# A small binder on the IbpA chaperone: how each mutation fared

The target is the molecular chaperone IbpA from Thermoactinomycetaceae, a member of the HSP20 family of small heat-shock proteins, which help keep unfolding proteins from aggregating. The chain modelled here may be a single domain of it. The binder is a 91-residue minibinder. Every structure and every binding outcome below was computed, not measured in a laboratory.

Target sequence: MLRPWLAKGPEDWVGEIFLQMQRLSQELEQNRIHGDFYQKDGMLIVMIEIPGLRERHEIDVRVEGQILIVRGTTGSTDSVEESAFVYEMLLPGKVEVSRMETHADPTDRMLTIRLPLM

Starting binder sequence: SPSTFDAAFEEIIRRGNRELILRFAPVAERVLKKYGIELVSLVLIGNEIKLYARRGDIRRTYDIEIRPEDYSEDSMERLVESLDLEAFVNQ

Predicted structure:
Amino acid sequence: MLRPWLAKGPEDWVGEIFLQMQRLSQELEQNRIHGDFYQKDGMLIVMIEIPGLRERHEIDVRVEGQILIVRGTTGSTDSVEESAFVYEMLLPGKVEVSRMETHADPTDRMLTIRLPLM
Amino acid sequence: SPSTFDAAFEEIIRRGNRELILRFAPVAERVLKKYGIELVSLVLIGNEIKLYARRGDIRRTYDIEIRPEDYSEDSMERLVESLDLEAFVNQ
Repeated sequence: MLRPWLAKGPEDWVGEIFLQMQRLSQELEQNRIHGDFYQKDGMLIVMIEIPGLRERHEIDVRVEGQILIVRGTTGSTDSVEESAFVYEMLLPGKVEVSRMETHADPTDRMLTIRLPLM
Repeated sequence: SPSTFDAAFEEIIRRGNRELILRFAPVAERVLKKYGIELVSLVLIGNEIKLYARRGDIRRTYDIEIRPEDYSEDSMERLVESLDLEAFVNQ
């Protein structure tokens, strides 16, 4: 048993693929995605700088349980190649997902996510 | 078609990432509490976890690289204990 924390199924095959995909994601994302968050006035504000951000609909933002998941692609002004990214954050408190608001600013390459804290 | 395999593969990756965060968090919280430090959040990008911690009004972040050999709770505990937590307490 190499990965006892993984879901059920062929554990060695799943664990090996999972590890390889994590390494690839890390190599592609660490130099391109920057994010931080803060809390103000009962709101969680998450701000993610995404290279090549153009429009909000190109980014998938979801909350699954206690995890905020942001997925999409990046780009570069010096390259035609785009890279997939995943930004996953353990939420620091309970949030009202139905009132989530998102805003994409292509000028600053910034995605802003606002979540009311409960 | 490869697209069917790709969709199943992506779901496996998503489950693995979520499980990693949810397994790492209670380990990190337990270790940090020994120093009076509160775990605020974890962010996973690739195989790096950014750990957000707080002690009163003072905040600090740590970058933790997760490798295949680190996917047990014992290894996760050692990773968190290897952070310079005494420097955080002493600032």

The site combines three parts of the target: a helical stretch from Pro4 to Gln26, strand residues around Phe37, Ile67 and Tyr87 to Leu90, and the loop around Arg32 and Ile33. The surface is largely greasy, but charged residues such as Glu64, Arg71 and Glu88 are set into it.

In the starting model, the binder's helix 1 lay across this surface, with Ile21 against target Ile67, Glu88 and Leu90. Its strand 1 ran beside the target's 86–90 strand, joined to it by backbone hydrogen bonds from Leu42 and Leu44. This design was the first current lead.

## The middle of strand 1 and the Tyr71 loop

Against the current lead, Ile45Glu in strand 1 likely lost on binding. Ile45 had packed against target Tyr87. Glu45 made only glancing contact with Tyr87 and the nearby Ile33–Gly35 stretch, while Glu10 lost its salt bridge with target Arg71. A plausible reason is that a charge replaced a greasy contact without finding a partner. The lead was unchanged.

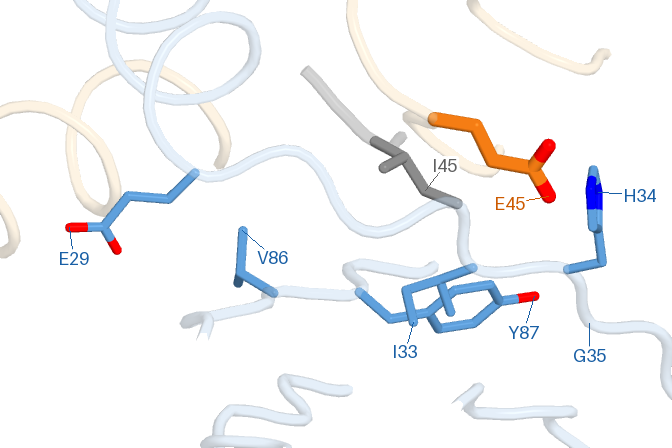
Close-up of Ile45Glu, with the old side chain in gray, the new one in orange and target residues, including Ile33, Gly35 and Tyr87, in blue. These views use one predicted model apiece and draw its polar contacts as dashes; only those that persist from model to model count as bonds in the text.

Ile45His, made together with Tyr71Lys in a binder loop, was expected to weaken binding. His45 packed on target Ile33 and its side chain hydrogen-bonded to the backbone of Ile33 and Val86. Lys71, however, held no lasting contact, whereas Tyr71 had packed on target Phe18 and hydrogen-bonded to Gln22. Losing that aromatic contact may have outweighed the gains, though the pair was not separated. The lead stayed in place.

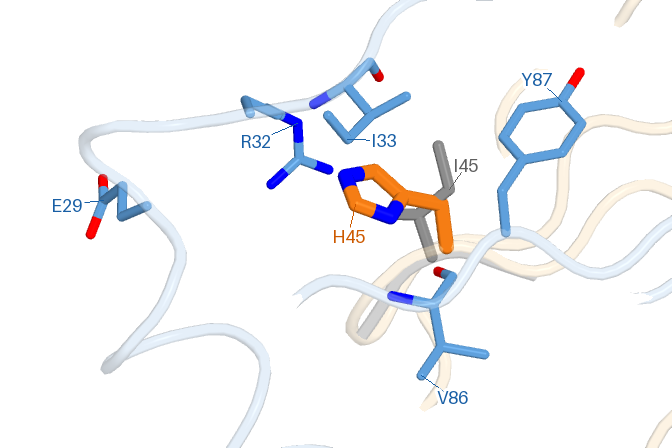
Close-up of Ile45His, with target residues Arg32, Ile33, Val86 and Tyr87 drawn.

Of the two, the current lead and the variant carrying Leu42Phe, Leu44Met and Glu48Leu, the better predicted binder was the current lead. Both strand-to-strand backbone hydrogen bonds survived, and Phe42 still packed on target Leu90. Residue 48, in strand 2, had no steady contact before or after. The pose shifted, costing Pro68 its contact with target Leu19 and Tyr71 its contact with Phe18. Larger side chains in the strand may have caused the shift, but the round cannot say which mutation mattered.

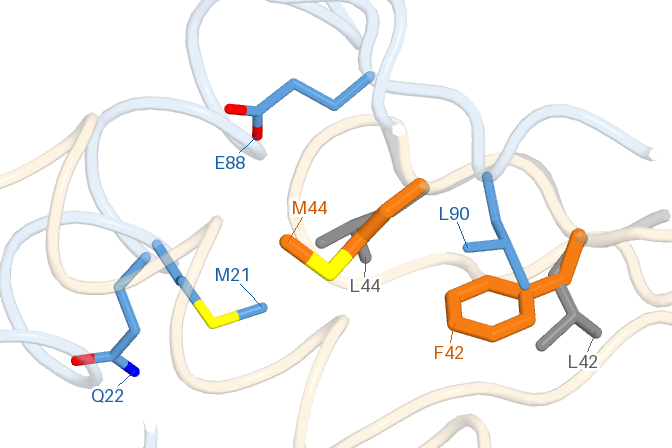
Close-up of Leu42Phe and Leu44Met, with target residues Met21, Gln22, Glu88 and Leu90 drawn.

## The helix 1 face and the start of strand 1

Against the current lead, Ile21Lys in helix 1 with Glu48Pro in strand 2 likely lost heavily on binding. Ile21 had packed on target Ile67, Glu88 and Leu90; Glu48 had no steady contact. The variant could not be placed reliably on the target, so its new contacts cannot be read. A charged lysine is a poor match for the greasy part of that patch, but proline can also disturb a strand, and the two were not tested apart. The lead was kept.

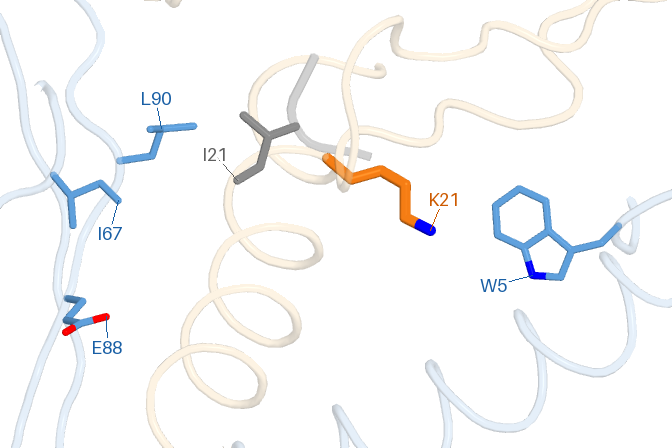
Close-up of Ile21Lys, with target residues Trp5, Ile67, Glu88 and Leu90 drawn.

Val40Ser, Ser41Trp and Gly46Gln together were expected to weaken binding sharply. Val40 and Ser41 had both packed on target Phe37, and the Ser41 side chain had hydrogen-bonded to the backbone of Leu90. Gly46 only grazed the target. Again the model gave no dependable placement. Tryptophan's bulk at a position that held a small side chain may be part of the cause, but no single mutation can be blamed. The lead did not change.

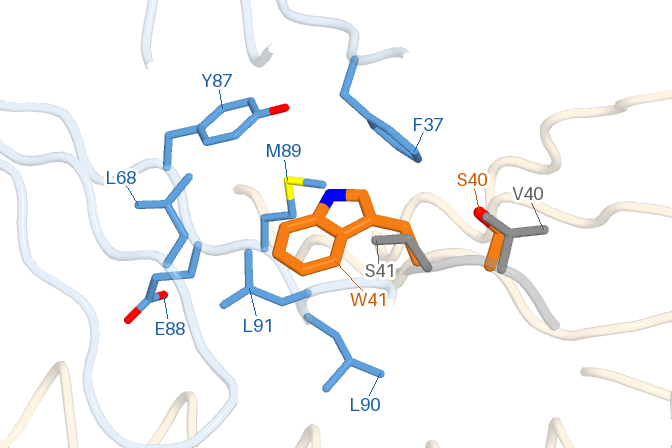
Close-up of Val40Ser and Ser41Trp, with the variant laid onto the earlier design's pose and target residues including Phe37, Met89 and Leu90 drawn.

Of the two, the current lead and the variant with Ile12Asp and Val40Asn, the better predicted binder was the current lead. Residue 12, in helix 1, had no steady contact in either model. Asn40 still packed on target Phe37, as Val40 had. Asparagine's polarity may suit that aromatic neighbor less well, but the contacts do not settle the matter, and Ile12Asp could have contributed.

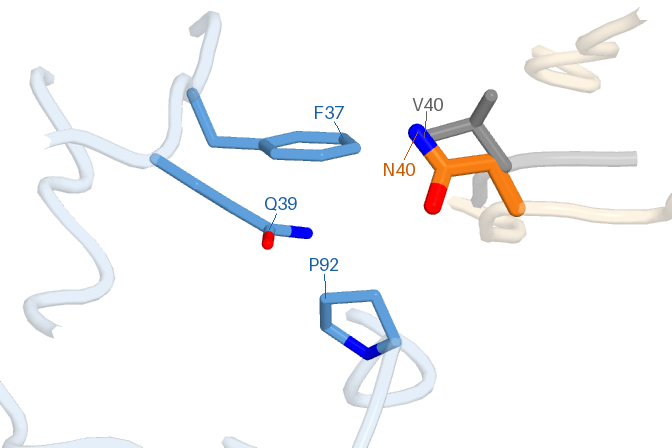
Close-up of Val40Asn, with target residues Phe37, Gln39 and Pro92 drawn.

## Helix 1 with strands 2 and 3

Against the current lead, the combination of Leu22Tyr in helix 1 with Glu48Val and Tyr52Phe in strand 2 likely won on binding. Leu22 had scarcely met target Ile67, while Tyr22 packed on it. Val48 gained a contact with Gln30, and Phe52 kept the packing on Phe37 that Tyr52 had made. Binder Arg59 also formed a salt bridge with target Asp36, although Tyr71 lost Phe18. Broader greasy contact is a reasonable explanation, with credit shared among the three. All three mutations were carried forward in a new lead.

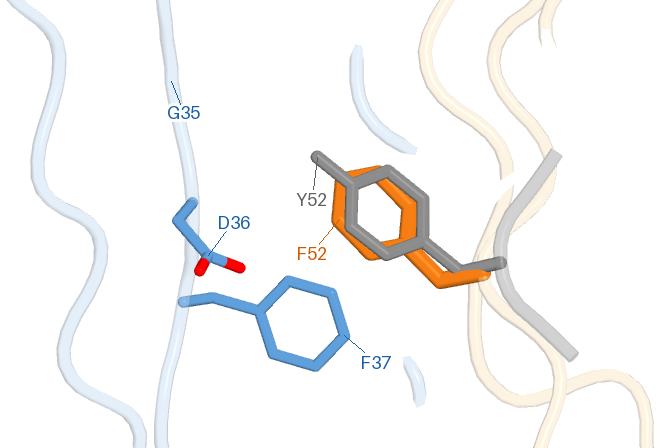
Close-up of Tyr52Phe, with target residues Gly35, Asp36 and Phe37 drawn.

Tyr22Leu with Glu65Asp was expected to weaken binding. Leu22 only skimmed target Ile67 and Leu90, where Tyr22 had packed on Ile67. In strand 3, Glu65 had formed a salt bridge with target Arg23, and Asp65 had no steady contact. Both new side chains are smaller, which may explain the lost contact, but their effects were not separated. The lead retained Tyr22 and Glu65.

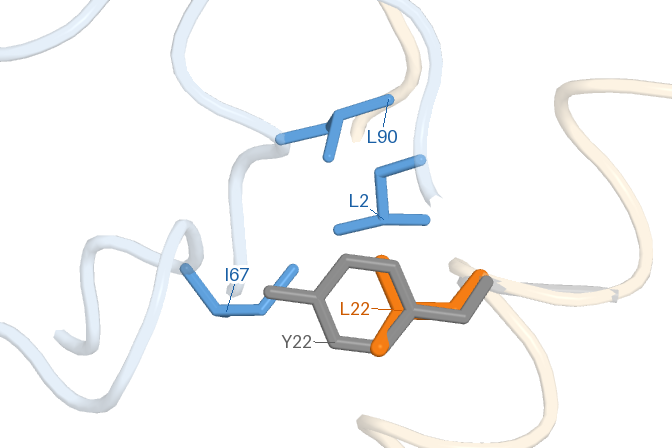
Close-up of Tyr22Leu, with the old binder laid onto the new pose and target residues Leu2, Ile67 and Leu90 drawn.

Of the two, the current lead and the Arg59Leu variant, the better predicted binder was the current lead, by a wide margin. Arg59, in strand 3, had formed a salt bridge with target Asp36. Leu59 made no steady contact, and the pose moved. Leucine cannot replace that charge pairing, which probably explains much of the predicted loss.

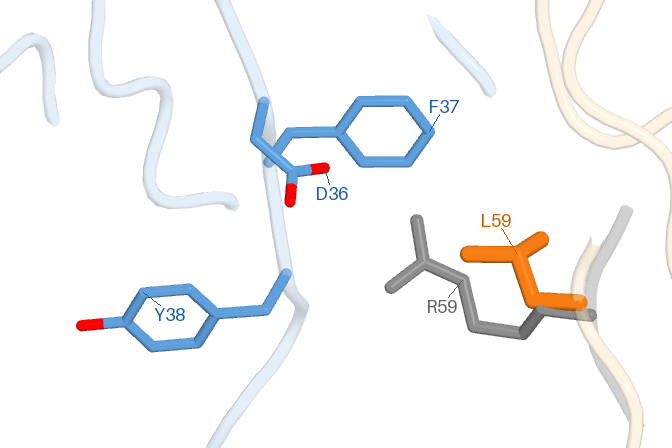
Close-up of Arg59Leu, with target residues Asp36, Phe37 and Tyr38 drawn.

Against the current lead, Lys50Glu in strand 2 likely tied on binding. Lys50 had no steady contact, and Glu50 merely brushed target Gly35. Arg59 gained a side-chain hydrogen bond to the backbone of Phe37, without a clear predicted benefit. With so little contact at residue 50, its charge may have mattered little in this pose. The lead kept Lys50.

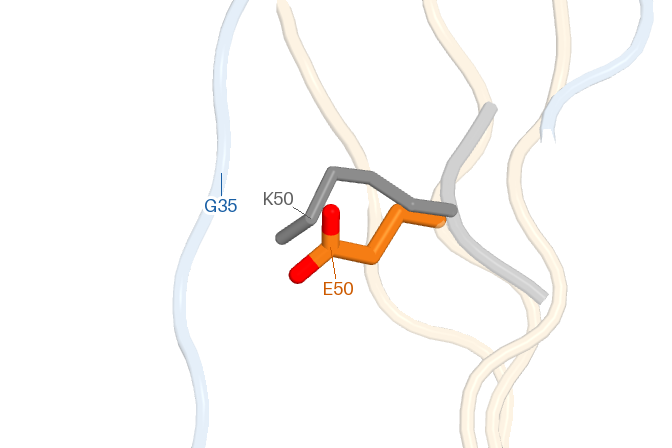
Close-up of Lys50Glu, with the old binder laid onto the new pose and target residue Gly35 drawn.

Tyr62Phe in strand 3 was expected to improve binding. Neither side chain had a steady contact with the target, although the pose shifted. The mutation removes one hydroxyl, and the contacts do not explain why that should help. Phe62 joined the current lead.

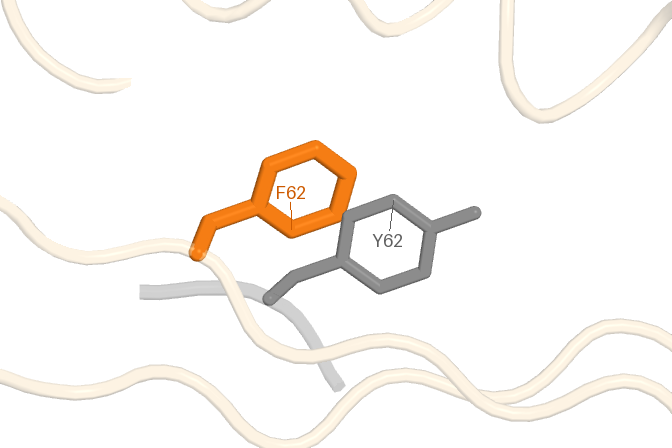
Close-up of Tyr62Phe, where no target residue is close enough to be drawn.

## Strand 1 beside Tyr87, and the helix 1 edge

Of the two, the current lead and the Val43Ala variant, the better predicted binder was the current lead. Val43, in strand 1, packed on target Tyr87 and Met89, and Ala43 touched the same two residues. The smaller side chain probably covered less of that greasy surface.

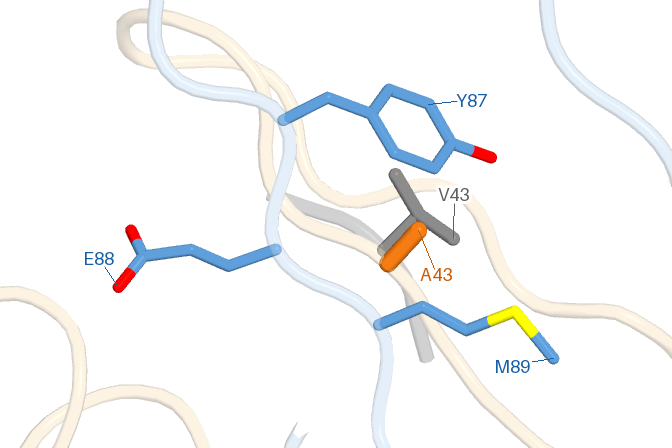
Close-up of Val43Ala, with target residues Tyr87, Glu88 and Met89 drawn.

Against the current lead, Ile45Arg likely lost heavily on binding. Ile45 now packed on target Ile33 and Tyr87. Arg45 kept both contacts, added Gln30, and made side-chain hydrogen bonds to the backbone of Gln30 and Val86. Contacts elsewhere increased too, so the contact list does not explain the drop. The lead kept Ile45.

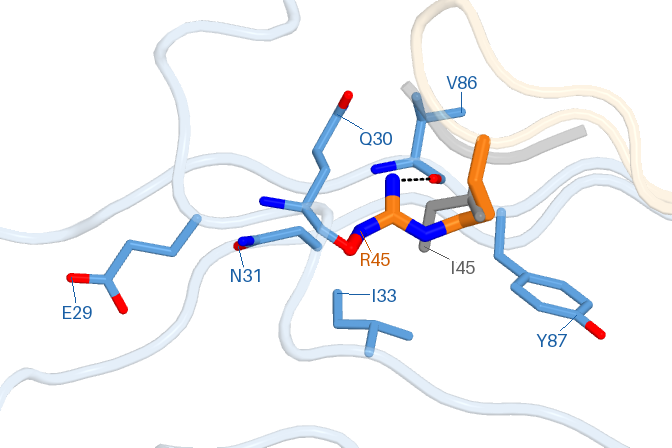
Close-up of Ile45Arg, with target residues including Gln30, Ile33, Val86 and Tyr87 drawn.

Glu10Arg in helix 1 with Phe52Arg in strand 2 was expected to weaken binding severely. Glu10 had lightly touched target Arg71, and Phe52 had packed on Asp36 and Phe37. No trustworthy placement emerged for the variant. Arg10 would bring a positive charge toward Arg71, and Arg52 would give up an aromatic contact; either could have hurt. The lead was unchanged.

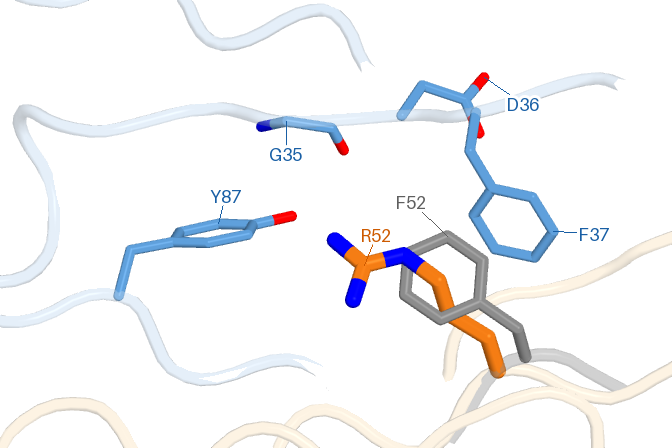
Close-up of Phe52Arg, with the variant laid onto the earlier design's pose and target residues Gly35, Asp36, Phe37 and Tyr87 drawn.

Of the two, the current lead and the variant with Glu19Arg and Tyr22Ala in helix 1, the better predicted binder was, by far, the current lead. Tyr22 had packed on target Ile67 and hydrogen-bonded to the backbone of Gln66; Ala22 only grazed Ile67. Arg19 gained salt bridges with target Glu64 and Glu88, where Glu19 had no steady contact, but it also sat near Arg71. The binder docked differently. Loss of the tyrosine's bulk may have contributed, though the pair leaves this open.

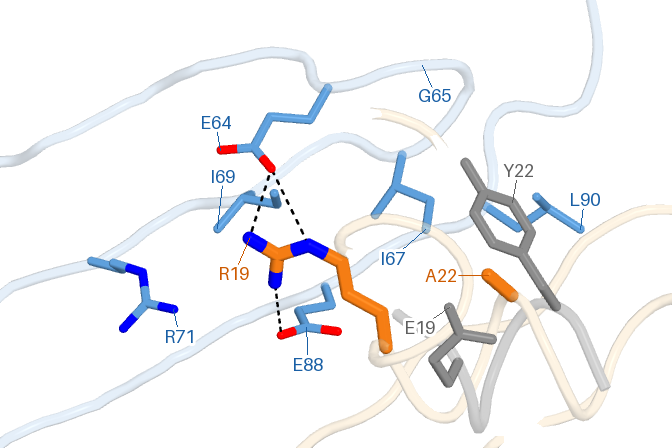
Close-up of Glu19Arg and Tyr22Ala, with target residues including Glu64, Ile67, Arg71 and Glu88 drawn.

## The paired strands and the Arg32 loop

Against the current lead, Leu42Gln in strand 1 likely tied on binding. The backbone hydrogen bond between residue 42 and target Leu90 was present in both models. Because the backbone makes it, changing the side chain need not disturb it. The lead kept Leu42.

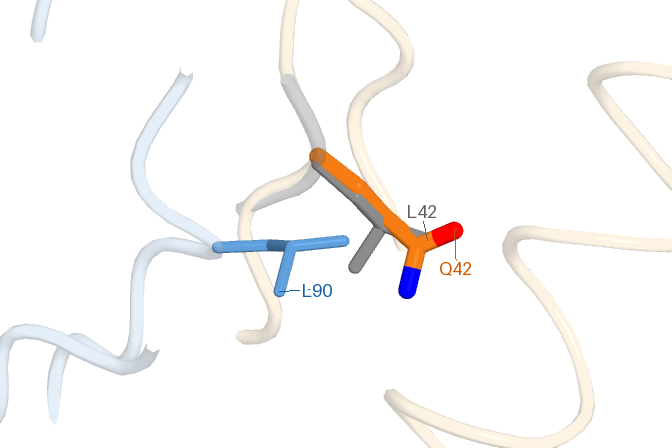
Close-up of Leu42Gln, with target residue Leu90 drawn.

Ser41Thr with Ile45Glu, both in strand 1, was expected to improve binding. Thr41 kept the packing on target Phe37 and the side-chain hydrogen bond to the backbone of Leu90, and added contact with Pro92. Glu45 formed a salt bridge with target Arg32, packed on Arg32 and Tyr87, and hydrogen-bonded to the backbone of Gly35. In the starting design, the same glutamate had lacked this salt bridge; finding an opposite charge may explain the different result, though Thr41 may share the credit. Both mutations entered the lead.

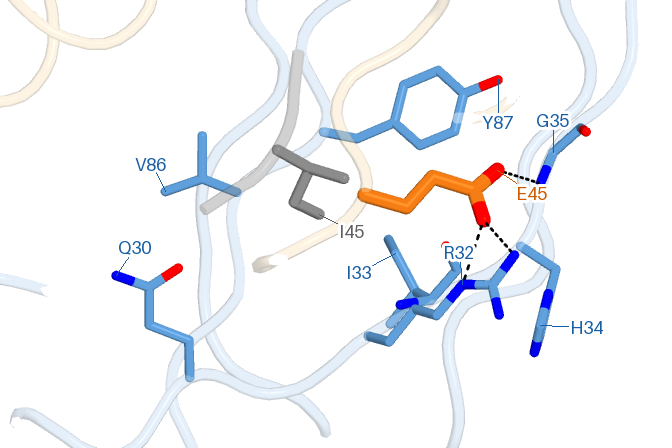
Close-up of Ile45Glu, with target residues including Arg32, Ile33, Gly35 and Tyr87 drawn.

That last lead was the best design overall, and was predicted to bind far better than the starting one. It carries Leu22Tyr, Ser41Thr, Ile45Glu, Glu48Val, Tyr52Phe and Tyr62Phe.

Final binder sequence: SPSTFDAAFEEIIRRGNRELIYRFAPVAERVLKKYGIELVTLVLEGNVIKLFARRGDIRRTFDIEIRPEDYSEDSMERLVESLDLEAFVNQ

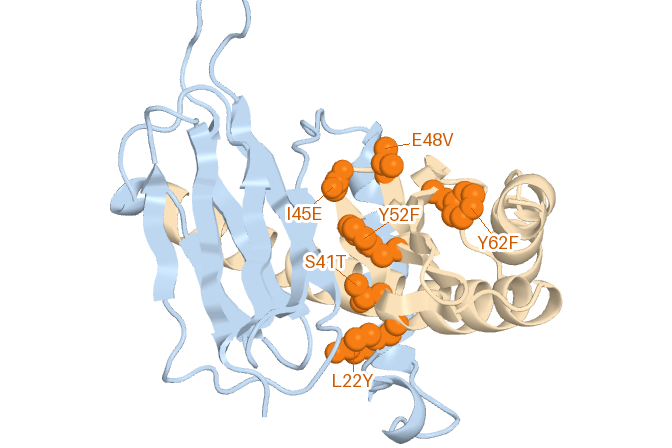
The whole final complex, with the target in pale blue, the binder in pale orange and the side chains that differ from the start as orange spheres.

## What this target wants from a binder

The predictions favor a greasy helix 1 face bordered by matched charges. Ile21 and Tyr22 cover target Ile67, and Tyr22 also reaches Pro4 and Trp5. Lysine at 21, and leucine or alanine at 22, appeared only in losing combinations, so their separate costs are uncertain. Around this patch, acidic Glu10 suits target Arg71, while Arg18 pairs with Glu64.

In strand 1, the predictions favor keeping the backbone pairing with target Glu88 and Leu90. Position 43 wants valine's bulk rather than alanine's. Position 40 seems to prefer a greasy side chain, and position 41 a small one with a hydroxyl, though the evidence against alternatives comes from combined mutations. Position 42 tolerates glutamine.

Position 45 depends on its surroundings: glutamate looks useful when it reaches Arg32, while arginine was strongly disfavored despite its added contacts. At 52, an aromatic side chain suits Phe37. Arg59 deserves caution: replacing it with leucine was costly, yet its salt bridge with Asp36 is absent from the final interface. Phe62 is favored for reasons the contacts do not reveal.

Above all, the predictions advise against placing unpaired charge on the greasy surface, trimming side chains that cover it, or judging a mutation by the number of contacts it gains.